# Reshaping a minibinder against an actinomycete integrase

The starting design is a helical minibinder of 94 residues that rests its second and third helices against an integrase from Actinomycetes. All structures and binding outcomes here are computed predictions, not laboratory measurements.

Target sequence: MLACDFLHVDTVFLTRLYVFFVMEIETRRIHVLGVTANPTGAWTAQQARNLLLDLGERVDQFRFLIKDRDGKFSKVFDEMFTSSGVRIIKTPPRSPRANCYAERFVGTLRRECLDHLLIYGRRHLRRVLAEYEQHYNTHRAHQSRDQRPPLHDPDQPIDLTAVIKRRTTVAGLIHEYRRAA

Starting binder: DEDDGIPEEEFLRDLRELRRIFRALLARAMRAETLEEAEALYLEMIAAFERLEEKYRKSESRVMRFVIAALPLVNRFRQVRREAEERERREARQ

Binder residues I46, F49 and V74 gather around F13 in a target loop, while the binder's Y42 hydrogen bonds to that residue's backbone. Target Y120 meets binder F49, E53, V63, M64 and V67. Elsewhere, binder I68 and L71 lie against target Y177, and glutamates on helix 2 form salt bridges with target arginines.

Each candidate is built on the current lead, the best design so far, and compared with it. All replacements are in the binder.

## E53M

Does E53M improve affinity for the target? No, predicted affinity drops.

Binder E53 lies against target Y120 and forms salt bridges with target R123 and R127. Methionine cannot pair with those charges, a plausible cause of the loss, though the candidate has no reliable pose to check. The starting design remains the current lead.

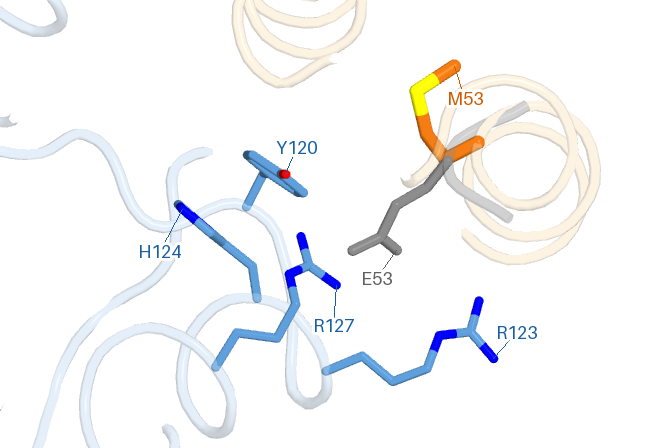
E53M overlaid on the earlier pose, with the old side chain in gray, the new one in orange and target Y120, R123, H124 and R127 in blue. These views use one predicted model apiece and draw its polar contacts as dashes; only those that persist from model to model count as bonds in the text.

## E50Y+E60K

Is there a binding penalty from E50Y+E60K? Yes, a penalty is predicted.

Binder E50 has no consistent target partner, while E60 hydrogen bonds to target H124. The pair makes the binder more positive, which may suit this arginine-bearing target helix poorly. The new placement is uncertain, and neither replacement can be blamed alone.

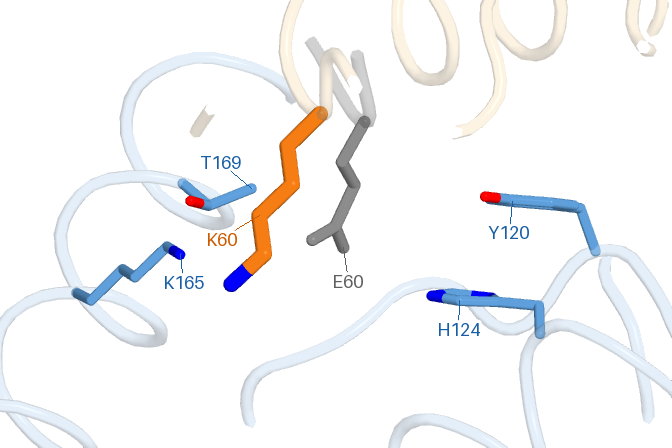
E60K overlaid on the earlier pose, with target Y120, H124, K165 and T169.

## D1M+Y42S

What is the predicted effect of D1M+Y42S on binding? None.

Binder position 1 makes no lasting target contact with either side chain. Serine at 42 gives up the hydrogen bond to the target's F13 backbone, but binder F22 now meets that phenylalanine and binder L71 reaches target V12. These gains may offset the loss. The starting design stays.

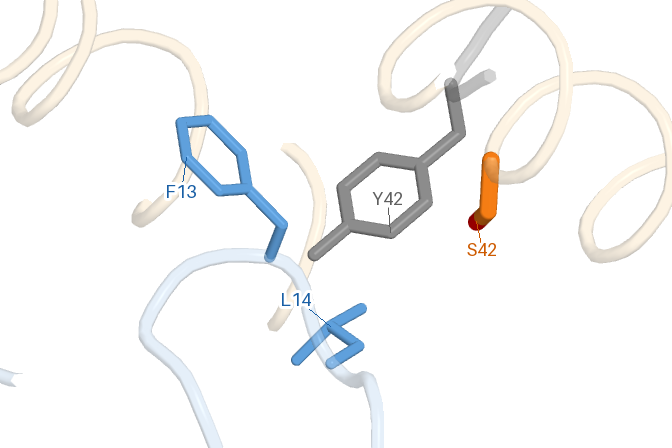
Y42S beside target F13 and L14.

## I68Y+L71R

Imagine the current lead with only I68Y+L71R changed: how would its affinity compare? It is predicted to be lower.

Binder I68 touches target L173 and Y177, and binder L71 also leans on that tyrosine. A bulky ring and a charged side chain may fit this largely nonpolar patch badly, although their contacts cannot be modelled with confidence. The pair is dropped.

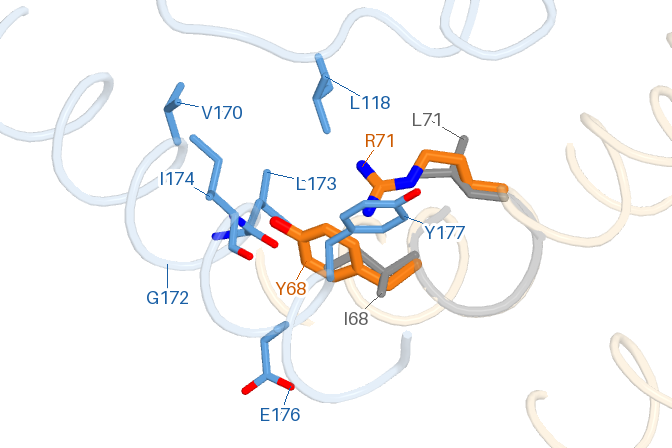
I68Y+L71R superimposed on the earlier pose, with target residues including L118, L173 and Y177.

## E54Y+V63Y

What does E54Y+V63Y do to affinity? It lowers the computed affinity sharply.

Binder E54 forms a salt bridge with target R123, and binder V63 sits against target Y120. The candidate finds no dependable pose. Lost charge pairing at 54, crowding at 63, or both could be responsible.

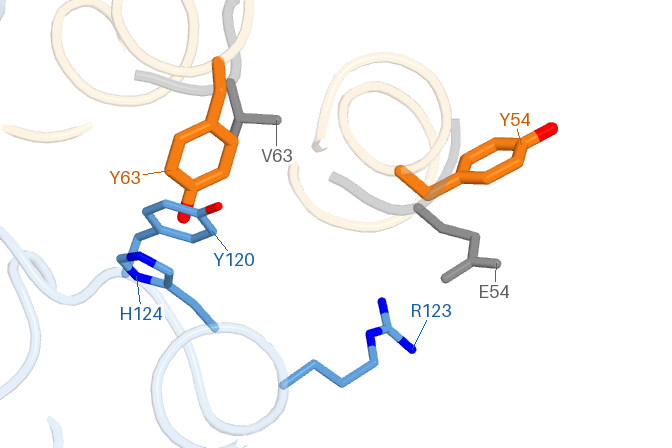
E54Y+V63Y overlaid on the earlier pose, with target Y120, R123 and H124.

## V67K+L71R

Will V67K+L71R let the binder engage the target more strongly? No, far less strongly, according to the prediction.

Binder V67 contacts target V12 and Y120, and binder L71 contacts target Y177. Burying charged groups here would mean stripping away their water, which may explain why no convincing pose emerges. The starting design is still the current lead.

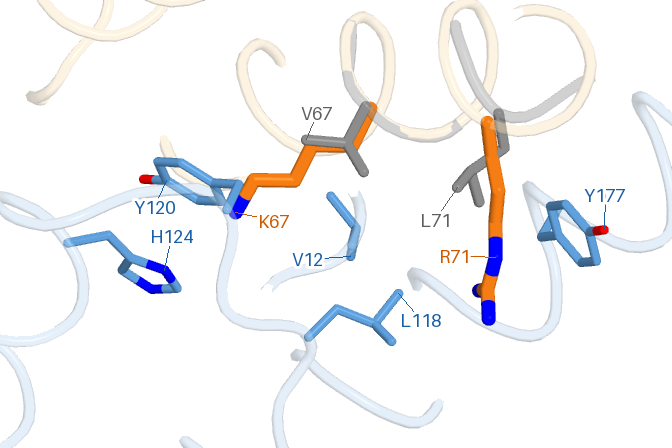
V67K+L71R placed on the earlier pose, with target V12, L118, Y120, H124 and Y177.

## A47R+I68R

Could A47R+I68R improve the binder's affinity? No, modelled affinity falls.

Binder A47 has no regular contact with the target, whereas I68 rests on target L173 and Y177. Arginine may be a poor match for those side chains, but the new pose is uncertain and A47R could also contribute. Neither replacement is kept.

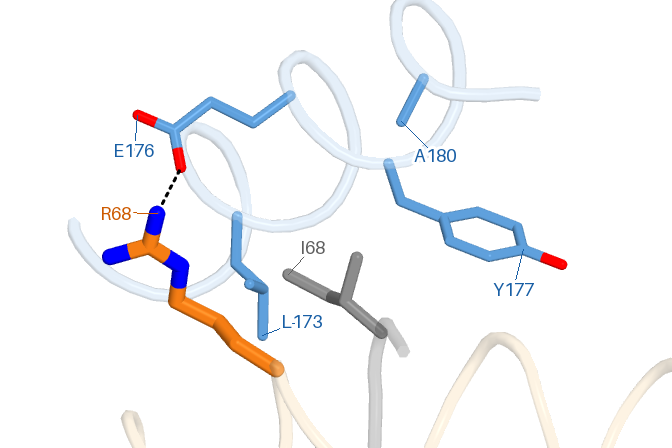
I68R with target L173, E176, Y177 and A180.

## Y42H

Does Y42H carry any binding penalty? None; the prediction shows a bonus.

Histidine preserves the hydrogen bond to the target's F13 backbone and adds contact with target L14. Binder F22, L71 and V74 also pick up target F13, V12 and L14, respectively, although binder I46 loses touch with target F13. The smaller polar ring may let the target loop settle more closely against the helices. This candidate becomes the current lead.

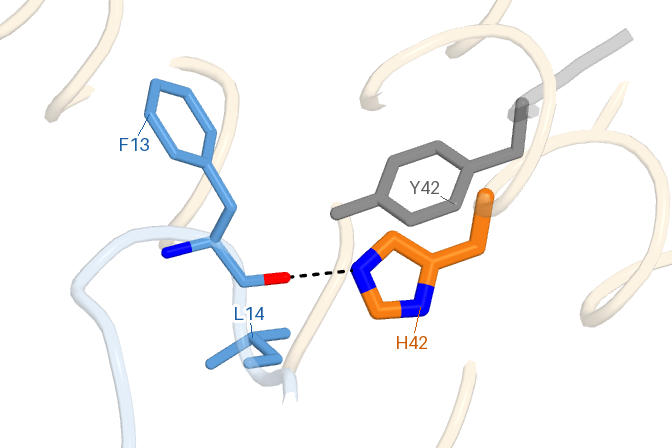
Y42H beside target F13 and L14.

## V74A+F77L

What, in brief, is the binding consequence of V74A+F77L? A steep predicted decline.

Binder V74, on helix 3, presses against target F13 and L14, while binder F77 has no persistent target contact. Alanine may be too short to support the loop, and F77L might act indirectly through the binder's own packing. With no trustworthy pose, both ideas remain conjecture.

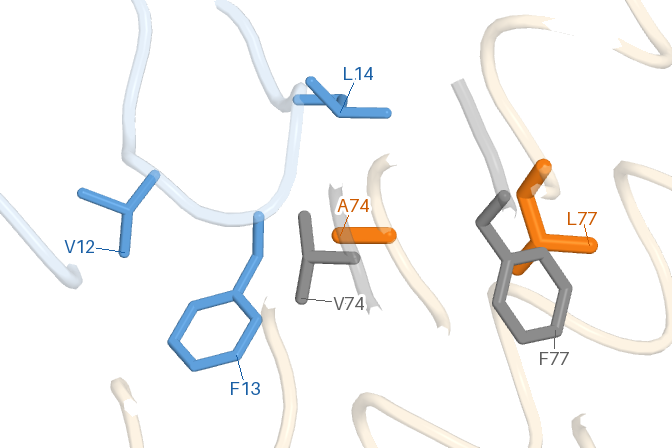
V74A+F77L overlaid on the earlier pose, with target V12, F13 and L14.

## H42R+M64Q

Suppose a binder differs from the current lead only by H42R+M64Q: how does it compare? Its predicted affinity is much higher.

Arginine at 42 keeps histidine's contacts with target F13 and L14 and adds a hydrogen bond to target T15. Its long reach and hydrogen-donating tip seem well suited to this loop. At 64, methionine touches target Y120, V170 and L173, whereas glutamine touches target T169 and L173.

Binder M45 and I46 also close in on target F13 as binder F22 lets go. This comparison cannot divide the credit between the replacements, and both enter the current lead.

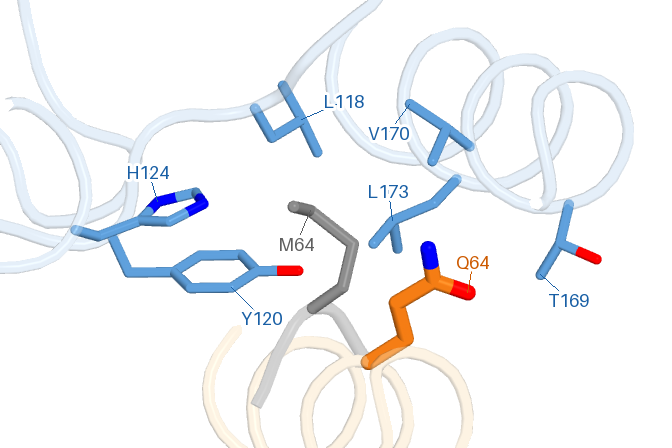
M64Q among target L118, Y120, H124, T169, V170 and L173.

## R42Y

What happens to affinity with R42Y? It is predicted to fall a long way.

Restoring tyrosine removes the arginine that engages target F13, L14 and T15, and the binder can no longer be placed reliably. Because binder Q64 is unchanged, this isolates position 42: in this setting, the predictions strongly prefer arginine to tyrosine. R42 stays.

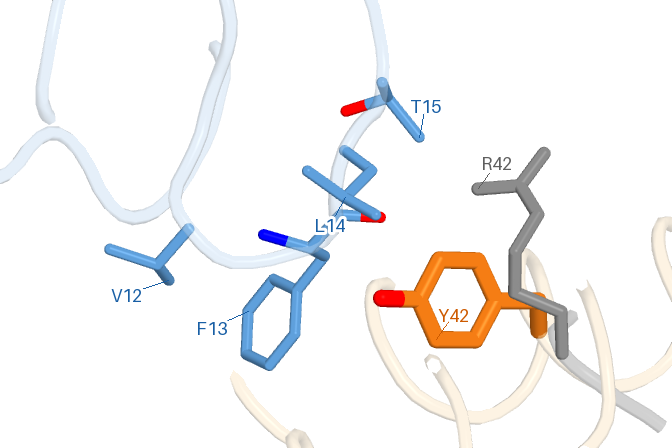
R42Y with target V12, F13, L14 and T15.

## E54T+Q64T

Will E54T+Q64T give the binder a stronger hold? No, a weaker one is expected.

At binder position 54, the salt bridge to target R123 becomes a hydrogen bond. At 64, threonine keeps target T169 but loses L173. Farther away, binder M45 parts from target F13, and binder V74 and R81 lose interactions with target L14. Shorter reach and lost charge pairing may both matter, and the pair is set aside.

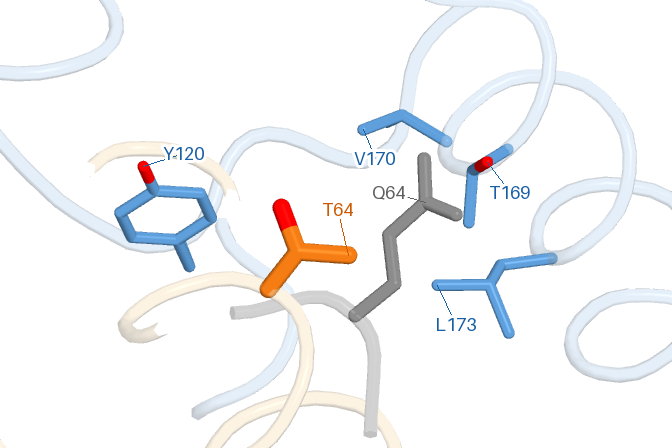
Q64T with target Y120, T169, V170 and L173.

## R42M+Q64M

Is affinity improved by R42M+Q64M? No, computed affinity drops steeply.

Methionine at 42 only grazes target F13, and its side chain cannot donate arginine's hydrogen bonds. Methionine at 64 meets target Y120 in place of T169 and L173. The binder shifts, and its E53 loses the salt bridge to target R127. The result fits an important role for binder R42, though Q64M may share the blame.

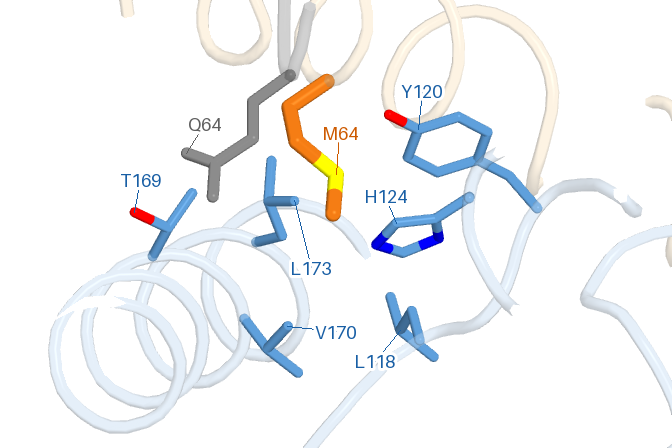
Q64M among target L118, Y120, H124, T169, V170 and L173.

## M45R

Any cost to binding from M45R? Yes, a large predicted penalty.

Binder M45, on helix 2, nestles against target F13, whereas arginine merely brushes target L14. Binder R42 also loses its hydrogen bonds to target F13 and T15, and binder I46 slips off the phenylalanine. A charge in this nonpolar cluster seems to disrupt the neighbouring contacts, and gains elsewhere do not make up for it. M45 is retained.

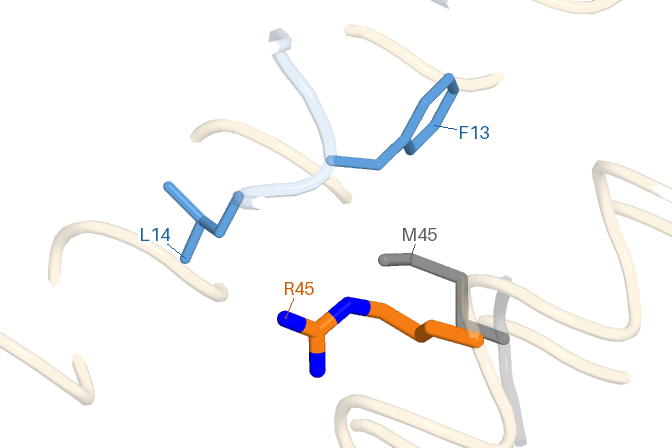
M45R with target F13 and L14, the old binder superimposed on the new pose.

## V74I+R81Y

Which word sums up the predicted effect of V74I+R81Y on binding? Improvement.

Valine at 74 touches target F13 and L14, while the larger isoleucine touches target V12 and F13. Tyrosine at 81 stays against target L14 but gives up arginine's hydrogen bond to its backbone. The pose shifts: binder E60 takes over from E53 in pairing with target R127, binder F22 regains target F13, and binder Q64 meets target Y120.

A better nonpolar fit around the loop may explain the gain, though neither replacement is tested alone. Both join the current lead.

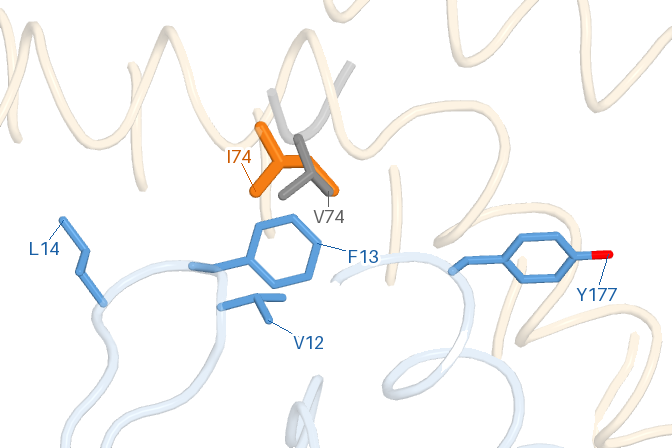
V74I with target V12, F13, L14 and Y177.

## R57Q

Picture the current lead with just R57Q added: where would its affinity stand? At about the same predicted level.

Position 57 lies in a binder loop and only skims target R123, whether it holds arginine or glutamine. Such a marginal contact probably contributes little, and R57 stays.

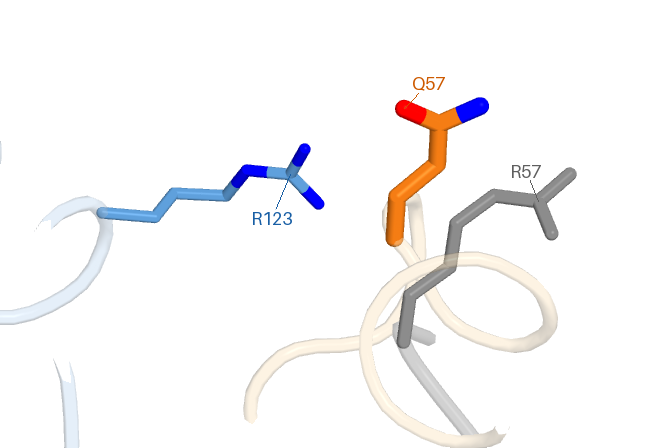
R57Q beside target R123.

## M45V+I68T

What does M45V+I68T do to affinity? It leaves the modelled affinity roughly unchanged.

Valine at 45 maintains the nonpolar contact with target F13. Threonine at 68 loses isoleucine's contact with target Y177, while binder R42 gains a hydrogen bond to the target's L14 backbone. These effects may be small or may cancel, and the pair is not adopted.

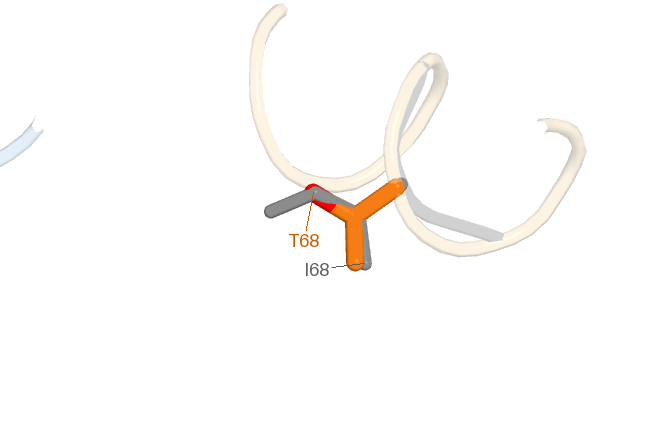
I68T, with the old binder overlaid on the new pose and no target residue near enough to draw.

## The design with Y42R+M64Q+V74I+R81Y

The best design overall carries Y42R+M64Q+V74I+R81Y. Its predicted binding is far better than that of the start, and its interface is modelled with confidence.

Final binder: DEDDGIPEEEFLRDLRELRRIFRALLARAMRAETLEEAEALRLEMIAAFERLEEKYRKSESRVQRFVIAALPLINRFRQVYREAEERERREARQ

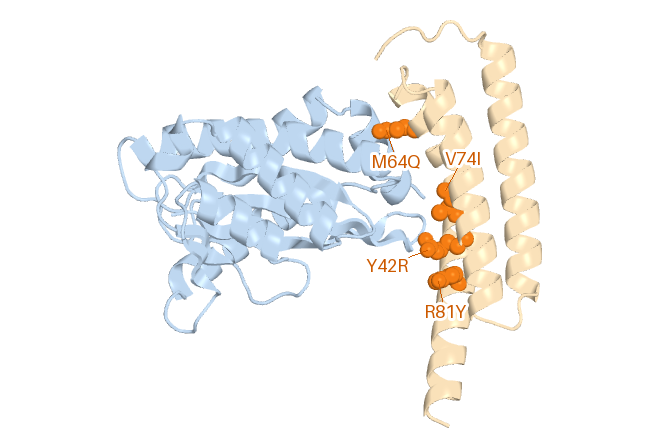
The whole complex, with the target in pale blue, the binder in pale orange and the Y42R+M64Q+V74I+R81Y side chains as orange spheres.

## What this target wants from a binder

The predictions favor a nonpolar cradle for target F13, built from binder F22, M45, I46, F49 and I74, with binder R78, Y81 and R82 lying against target L14. At binder position 42 they favor a polar side chain that both packs and donates hydrogen bonds, above all arginine, which reaches the target's F13 backbone and T15.

Around target Y120, the favored design uses binder F49, compact valines at 63 and 67, and Q64, which also hydrogen bonds to the target's A171 backbone. Binder I68 and L71 cover target Y177 and L118, although threonine at 68 is tolerated alongside M45V. Glutamates at binder positions 53, 54 and 60 appear worth keeping near target R123 and R127, even though their pairings vary with the pose and only E53 is tested alone.

The clearest things to avoid are arginine at binder position 45, a return to tyrosine at 42 and methionine at 53. With less certainty, because the evidence comes from paired replacements, the predictions also disfavor a bulky ring at 63, a very small side chain at 74, and positive charges at 67, 68 and 71 on the nonpolar face of helix 3.